The surface that the binder covers on this target, a DUF4258 domain-containing protein, is made of several helices, a short strand and the adjoining loops. Hydrophobic side chains lie alongside polar and positively charged ones. The binder is a helical miniprotein of 68 residues. All structures and outcomes described here are computed, and none has been measured.

Target sequence: MPRLTKHSITRLEQRCGVSKKNAPTVAKRAFKRGITHAETHGNLHRFLDTLYLSQKKGTNMRIYGNAVYVFKEDVLITVINIPKNLMEDVKELKKMKGIS

Starting binder: SKDENFLKFLKAYIIFQQAQDEGNEGKLYQIPDLGFSKELVEAAIKYAKENDDEKFEKELMKAYKEMN

Predicted starting complex, target first:
């Protein structure tokens, strides 16, 4: 089960509307069910590449809901909103992979 | 090119998210990073307009005004 920093709990609330009480459950779902960096393509992949280069080494990313969940090992470090113009790409990728 | 403006848009977008993390939204033009310039913000605004990202366009315009 992923661990959460105080910062990541705050960002889940601010950026995703996830209450502090629900944050561990949502992070677990993102870790298990989120779309990985390797599974993306096109402009969405370019976004994740750019984001990865701006992060500390050894992070891994999951797209879940409307955000990128940034983990280091099993610790959720932060969540980053996905630009509005890339959300159609997320929806298409979910359909192609049968993810609800 | 359009690809170049897209990459500048992505850099600006990530910089804004990181600045929010640090509480420095009003001082984005002073953050010591490689790519945050008037030219970067102008390219990002153009891309946001072309792609109907009104929320981020407004944030960029606010930052642009504060850069002089």
């Amino acid at each position: 089960m992923p661990r959460l920093t105080k910062h990541s709990i705050t960002r889940l609330e601010q950026r995703c509307g996830v209450s502090k009480k629900n944050a561990p459950t949502v992070a677990k779902r993102a870790f298990k069910r989120g779309i990985t960096h390797a599974e993306t393509h096109g402009n969405l992949h370019r976004f994740l590449d750019t984001l990865y280069l701006s992060q500390k080494k050894g992070t891994n990313m999951r797209i879940y809901g409307n955000a990128v969940y940034v983990f280091k090992e099993d610790v959720l470090i932060t969540v980053i909103n996905i630009p509005k113009n890339l959300m159609e790409d997320v929806k298409e990728l979910k359909k192609m992979k049968g993810i609800s | 090119s359009k690809d170049e403006n897209f990459l500048k848009f992505l850099k600006a977008y990530i910089i804004f998210q990181q600045a929010q993390d640090e509480g420095n939204e009003g001082k984005l033009y002073q953050i010591p990073d490689l790519g945050f310039s008037k030219e970067l913000v102008e390219a990002a605004i153009k891309y946001a307009k072309e792609n109907d990202d009104e929320k981020f366009e407004k944030e960029l315009m606010k930052a642009y005004k504060e850069m002089n």

At the start, the binder's first helix makes most of the contacts. Its L10, Y13 and I14 gather around target F47, while its D3 forms a salt bridge with target R46 and its D21 pairs with target R11 and R15. Each trial makes one or more substitutions in the best design so far and is compared with that design.

Trial 1 makes the substitution F9Y in the first helix, where the phenylalanine rests against target P83. Computed binding goes up, and Y9 is carried forward. The tyrosine keeps the proline contact, and the differences appear elsewhere. Binder Q17 now meets target N81, and binder D21 gains a hydrogen bond to target H7 while losing its backbone bond to R11. Binder Y13 loses its contact with target F47 and its bond to the N81 backbone. This mixed exchange does not clearly explain the gain.

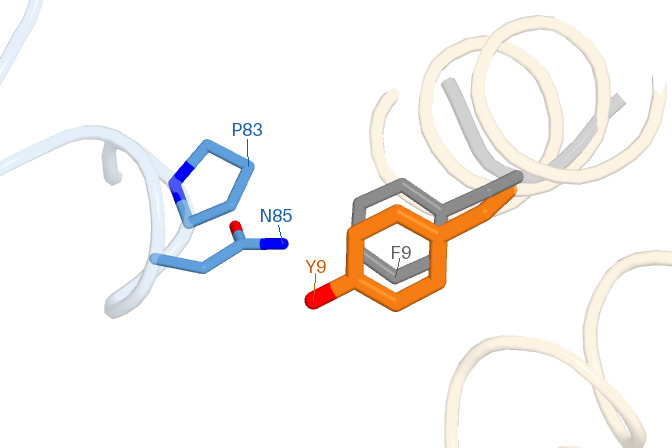
F9Y near target P83 and N85, with the old side chain in gray, the new one in orange and target residues in blue. Here and below, any dashes link polar atoms that lie close in one sampled model; the discussion ignores those that don't recur across predictions.

Trial 2 tests D21I, farther along the same helix. The aspartate hydrogen-bonds to target H7 and T78 and forms salt bridges with R11 and R15. The variant ranks worse, and its position on the target cannot be predicted reliably. Isoleucine has neither charge nor side-chain hydrogen bonds to offer, so it probably leaves this basic patch without a partner.

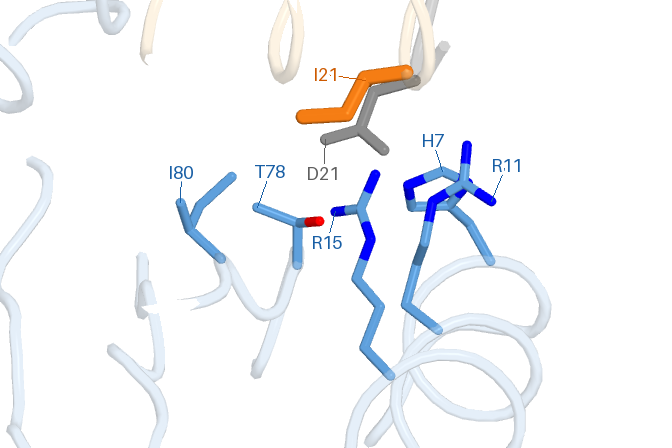
D21I among target H7, R11, R15, T78 and I80.

In trial 3, F6V replaces a first-helix ring that lies against target N43. Computed binding goes down, with no dependable structure for the complex. Valine may be too short to reach the target, and its branching close to the backbone is less suited to a helix.

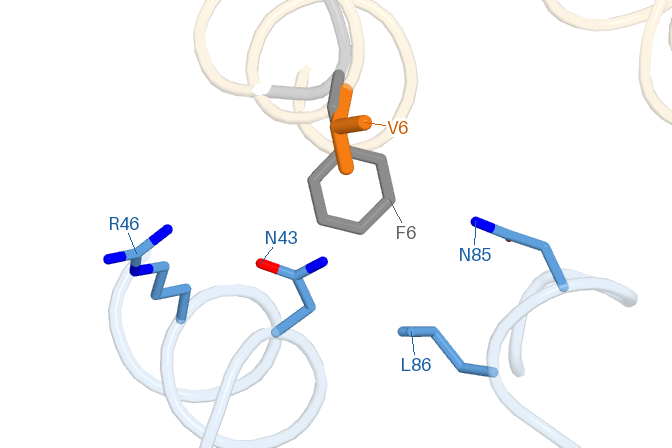
F6V beside target N43, R46, N85 and L86.

Trial 4 combines F6M, Q17M, Q18E and D21A. Binder F6 touches target N43, and binder Q17 lies against target R15, I80 and N81, bonding to the N81 backbone. Binder Q18 hydrogen-bonds to target S54, and binder D21 holds the basic patch. This design ranks far worse, and how it would dock is unclear. Losing the aspartate is a plausible contributor, given trial 2, but the effects cannot be separated.

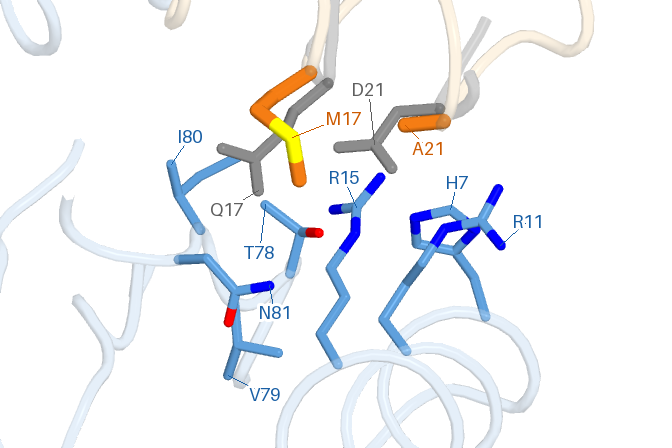
Q17M and D21A laid onto the earlier design's pose, near target H7, R11, R15 and T78 to N81.

Trial 5 returns to the phenylalanine next to target N43, with F6Y. The result ranks worse and yields no trustworthy contacts. Since only a hydroxyl is added, the site may have little room or no good partner for a polar group at the tip of the ring.

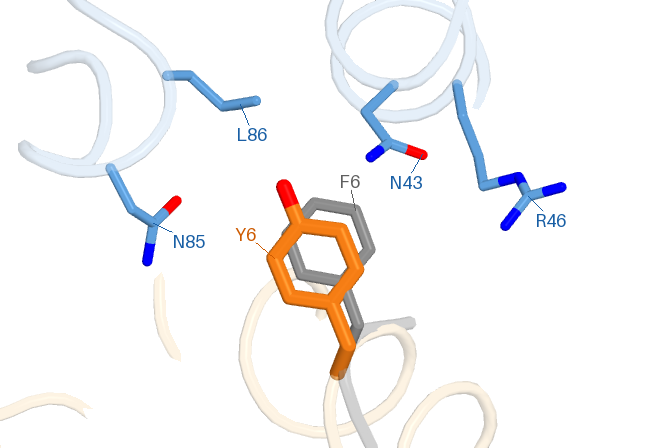
F6Y with target N43, R46, N85 and L86.

Trial 6 introduces Q20Y in the first helix. The glutamine hydrogen-bonds to target R15 and, through its backbone, to target R11. Computed binding goes down, and the binder's placement becomes uncertain. A flexible amide can probably accept a bond from the arginine in a way that a bulky ring cannot reproduce here.

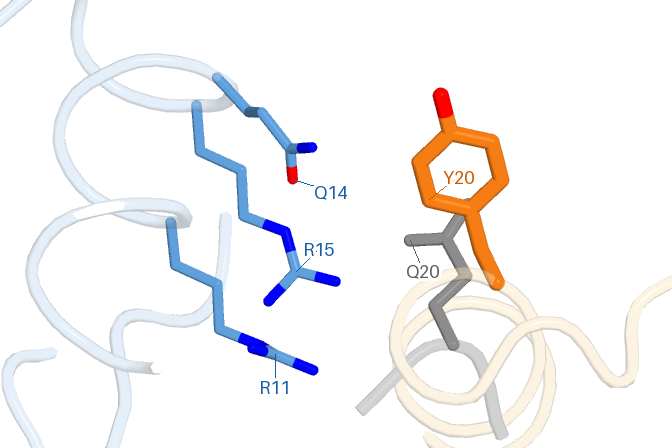
Q20Y near target R11, Q14 and R15.

In trial 7, L7K changes a first-helix leucine that leans on target R46. The design ranks worse. There is no reliable model of the new contacts, but repulsion between the lysine and the arginine is a reasonable inference.

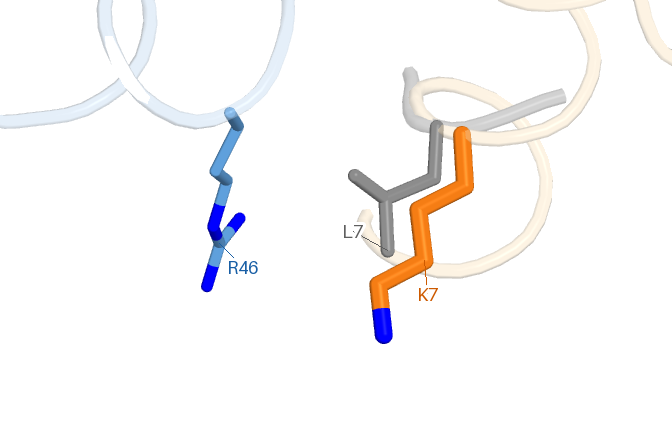
L7K next to target R46.

Trial 8, F6E, puts an acid in place of the ring that touches target N43. Computed binding goes down, and the complex is poorly defined. Target R46 is nearby, yet the opposite charge does not appear to compensate. With valine, tyrosine and glutamate all ranking below phenylalanine, the position seems to favor a large, wholly nonpolar side chain.

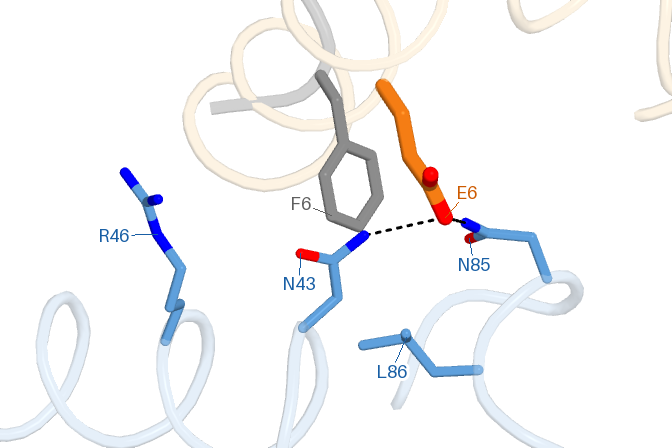
F6E alongside target N43, R46, N85 and L86.

Trial 9 makes Q18S, at the glutamine that hydrogen-bonds to both the side chain and the backbone of target S54. It ranks worse, leaving the docking in doubt. Serine is still polar, but it probably lacks the reach and the combined donor and acceptor groups of an amide.

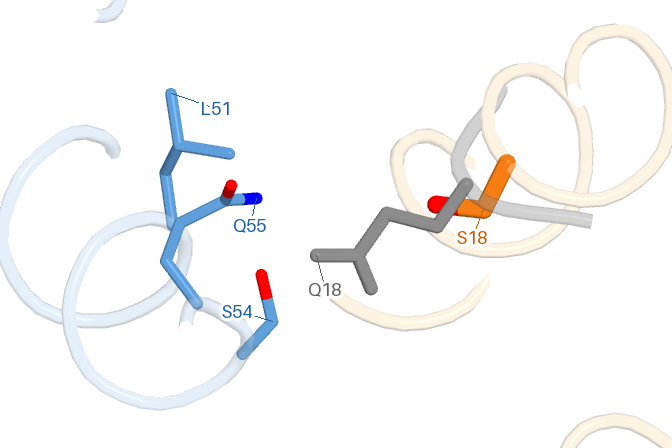
Q18S near target L51, S54 and Q55.

Trial 10 tests Q17Y. The glutamine lies across target R15, I80 and N81 and hydrogen-bonds to the N81 backbone. Computed binding goes up, and Y17 joins Y9 in the best design so far. The tyrosine covers the same residues and bonds to the side chain of N81. Binder Y13 also recovers its contact with target F47 and its bond to the N81 backbone, while leaving I82. The ring probably offers a broader face to the isoleucine and arginine, and its hydroxyl preserves a polar link to the strand.

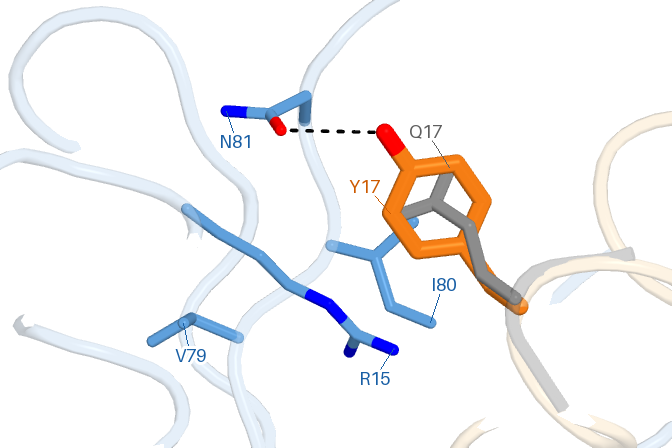
Q17Y against target R15, V79, I80 and N81.

Trial 11 moves to the binder's second helix with G26E, at a glycine that has no lasting contact with the target. The variant ranks worse. The glutamate makes no consistent contact either, so the interface does not explain the result. An effect on the binder's own fold is possible.

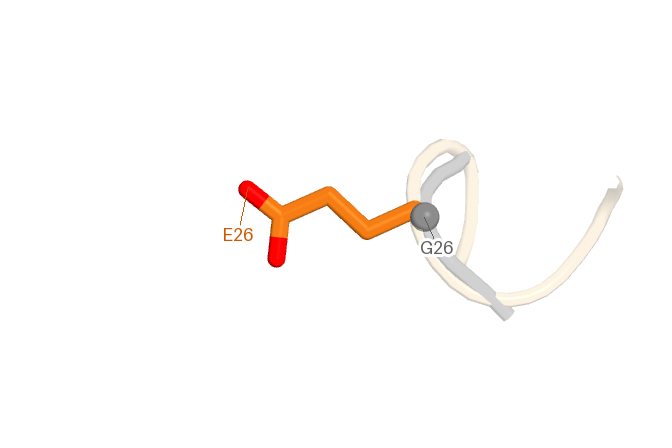
G26E, with no target residue close enough to be drawn.

In trial 12, D3E lengthens the acid near the start of the first helix that pairs with target R46. Computed binding is essentially unchanged, and D3 stays. The glutamate keeps the salt bridge and also rests against the arginine, which suggests that either length can present the charge.

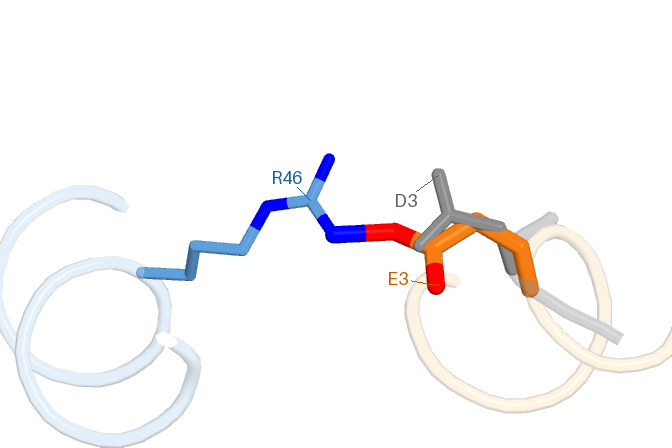
D3E beside target R46.

Trial 13 enlarges the leucine next to target R46 with L7W. The design ranks about the same and is not carried forward. The tryptophan spreads over target N43, R46 and F47. Binder F6 and Y9 reach target N85, and binder L10 reaches target P83. However, binder D3 loses its salt bridge, and binder Y13 and Y17 part from target F47 and R15, respectively. The gains and losses may simply cancel.

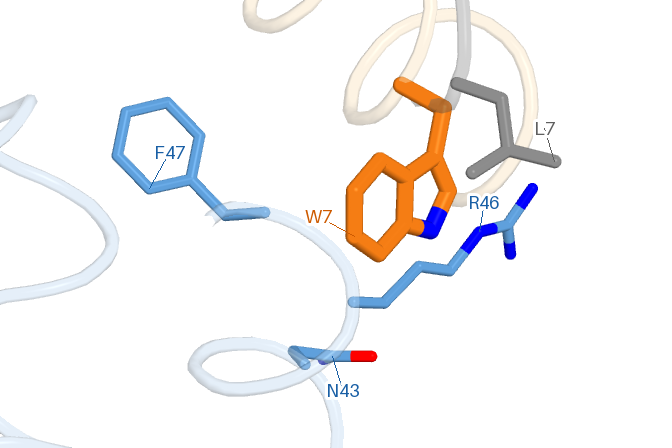
L7W with target N43, R46 and F47.

Trial 14 combines F6Q, Q20L, D21F and Y47D. Binder F6 at this stage touches target N43 and L86, while binder Q20 and D21 engage the patch around target R11 and R15. Binder Y47, in the third helix, hydrogen-bonds to target N85. Computed binding goes down sharply, and no credible arrangement of the complex emerges. Removing the arginines' polar partners and the ring at position 6 echoes earlier losses, though no single substitution can be blamed.

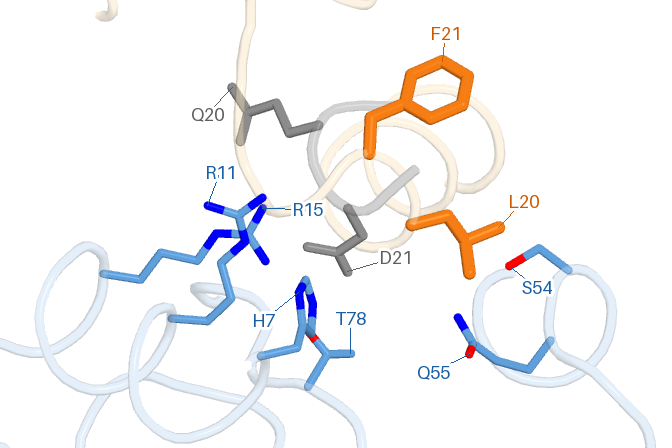
D21F and Q20L laid onto the earlier design's pose, with target H7, R11, R15, S54, Q55 and T78.

Trial 15 combines Q18N, Y29E, K38E and D53Q. Binder Q18 hydrogen-bonds to the side chain and backbone of target S54. Binder Y29, K38 and D53, in the second, third and fourth helices, have no persistent target contacts. This design ranks far better, and all four substitutions are kept.

Binder N18 now bonds to target S54 and Q55, and binder Q53 settles against target R15, while binder E29 and E38 still make no regular contact. Binder N51 gains a hydrogen bond to target R11, and binder E54 forms a salt bridge with target K84. Binder Y9 and Y47 let go of target P83 and N85, respectively. The shorter amide, the engagement of the fourth helix and a more negative charge facing a basic surface could all help, but the trial isolates none of them.

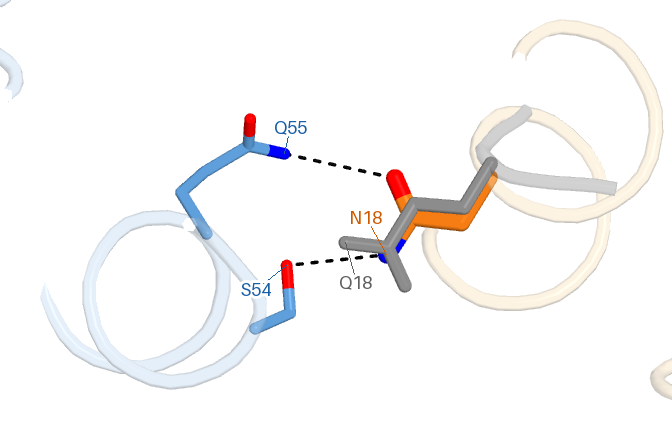
Q18N beside target S54 and Q55.

Trial 16 tests L7Q, at a leucine that now only grazes target R46 and T50. Computed binding holds level, so L7 remains. The glutamine lies against R46 and hydrogen-bonds to T50, while binder Q53 loses its contact with target R15. Tolerance of both tryptophan and glutamine supports the idea that lysine's drawback is its charge, although each is tested in a different design.

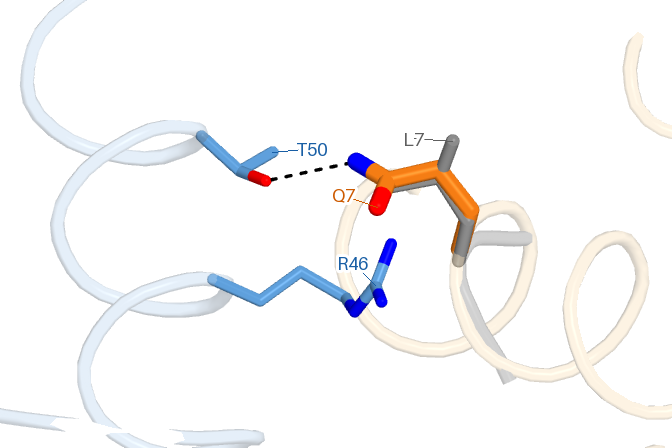
L7Q near target R46 and T50.

The best design overall comes from trial 15. It carries F9Y, Q17Y, Q18N, Y29E, K38E and D53Q, ranks far better than the start, and has a confidently predicted interface.

Final binder: SKDENFLKYLKAYIIFYNAQDEGNEGKLEQIPDLGFSEELVEAAIKYAKENDQEKFEKELMKAYKEMN

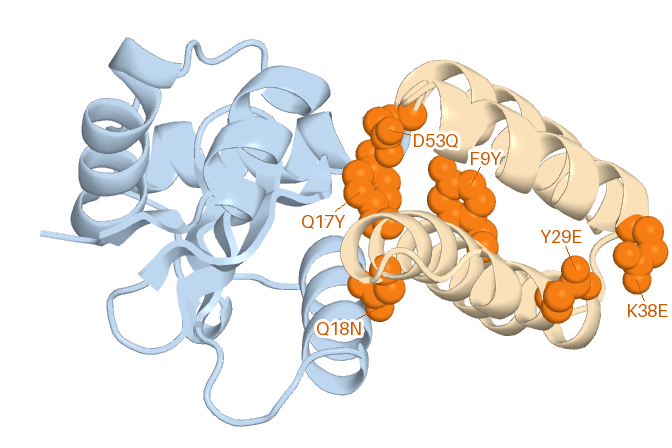
The whole final complex, with the target in pale blue, the binder in pale orange and the side chains that differ from the start as orange spheres.

The predictions favor a binder that lays one helix across this surface, with hydrophobic side chains at L10, Y13 and I14 around target F47, although these positions are never varied. Along that helix they favor phenylalanine at position 6 by target N43, tyrosine at 17 against target I80 and N81, and an amide at 18 for target S54. The basic patch at target R11 and R15 is best served, among the residues tried, by binder Q20 and D21. Either acid suits binder position 3. Tyrosine at position 9 improves computed binding when introduced, though it ends with no direct contact. The binder's fourth helix extends the final interface, with Q53 on target R15, E54 and E57 on target K84, and M61 on target N85.

The predictions weigh against hydrophobic or aromatic replacements at binder positions 20 and 21, smaller or more polar residues at 6, serine at 18, glutamate at 26, and a positive charge at 7 beside target R46.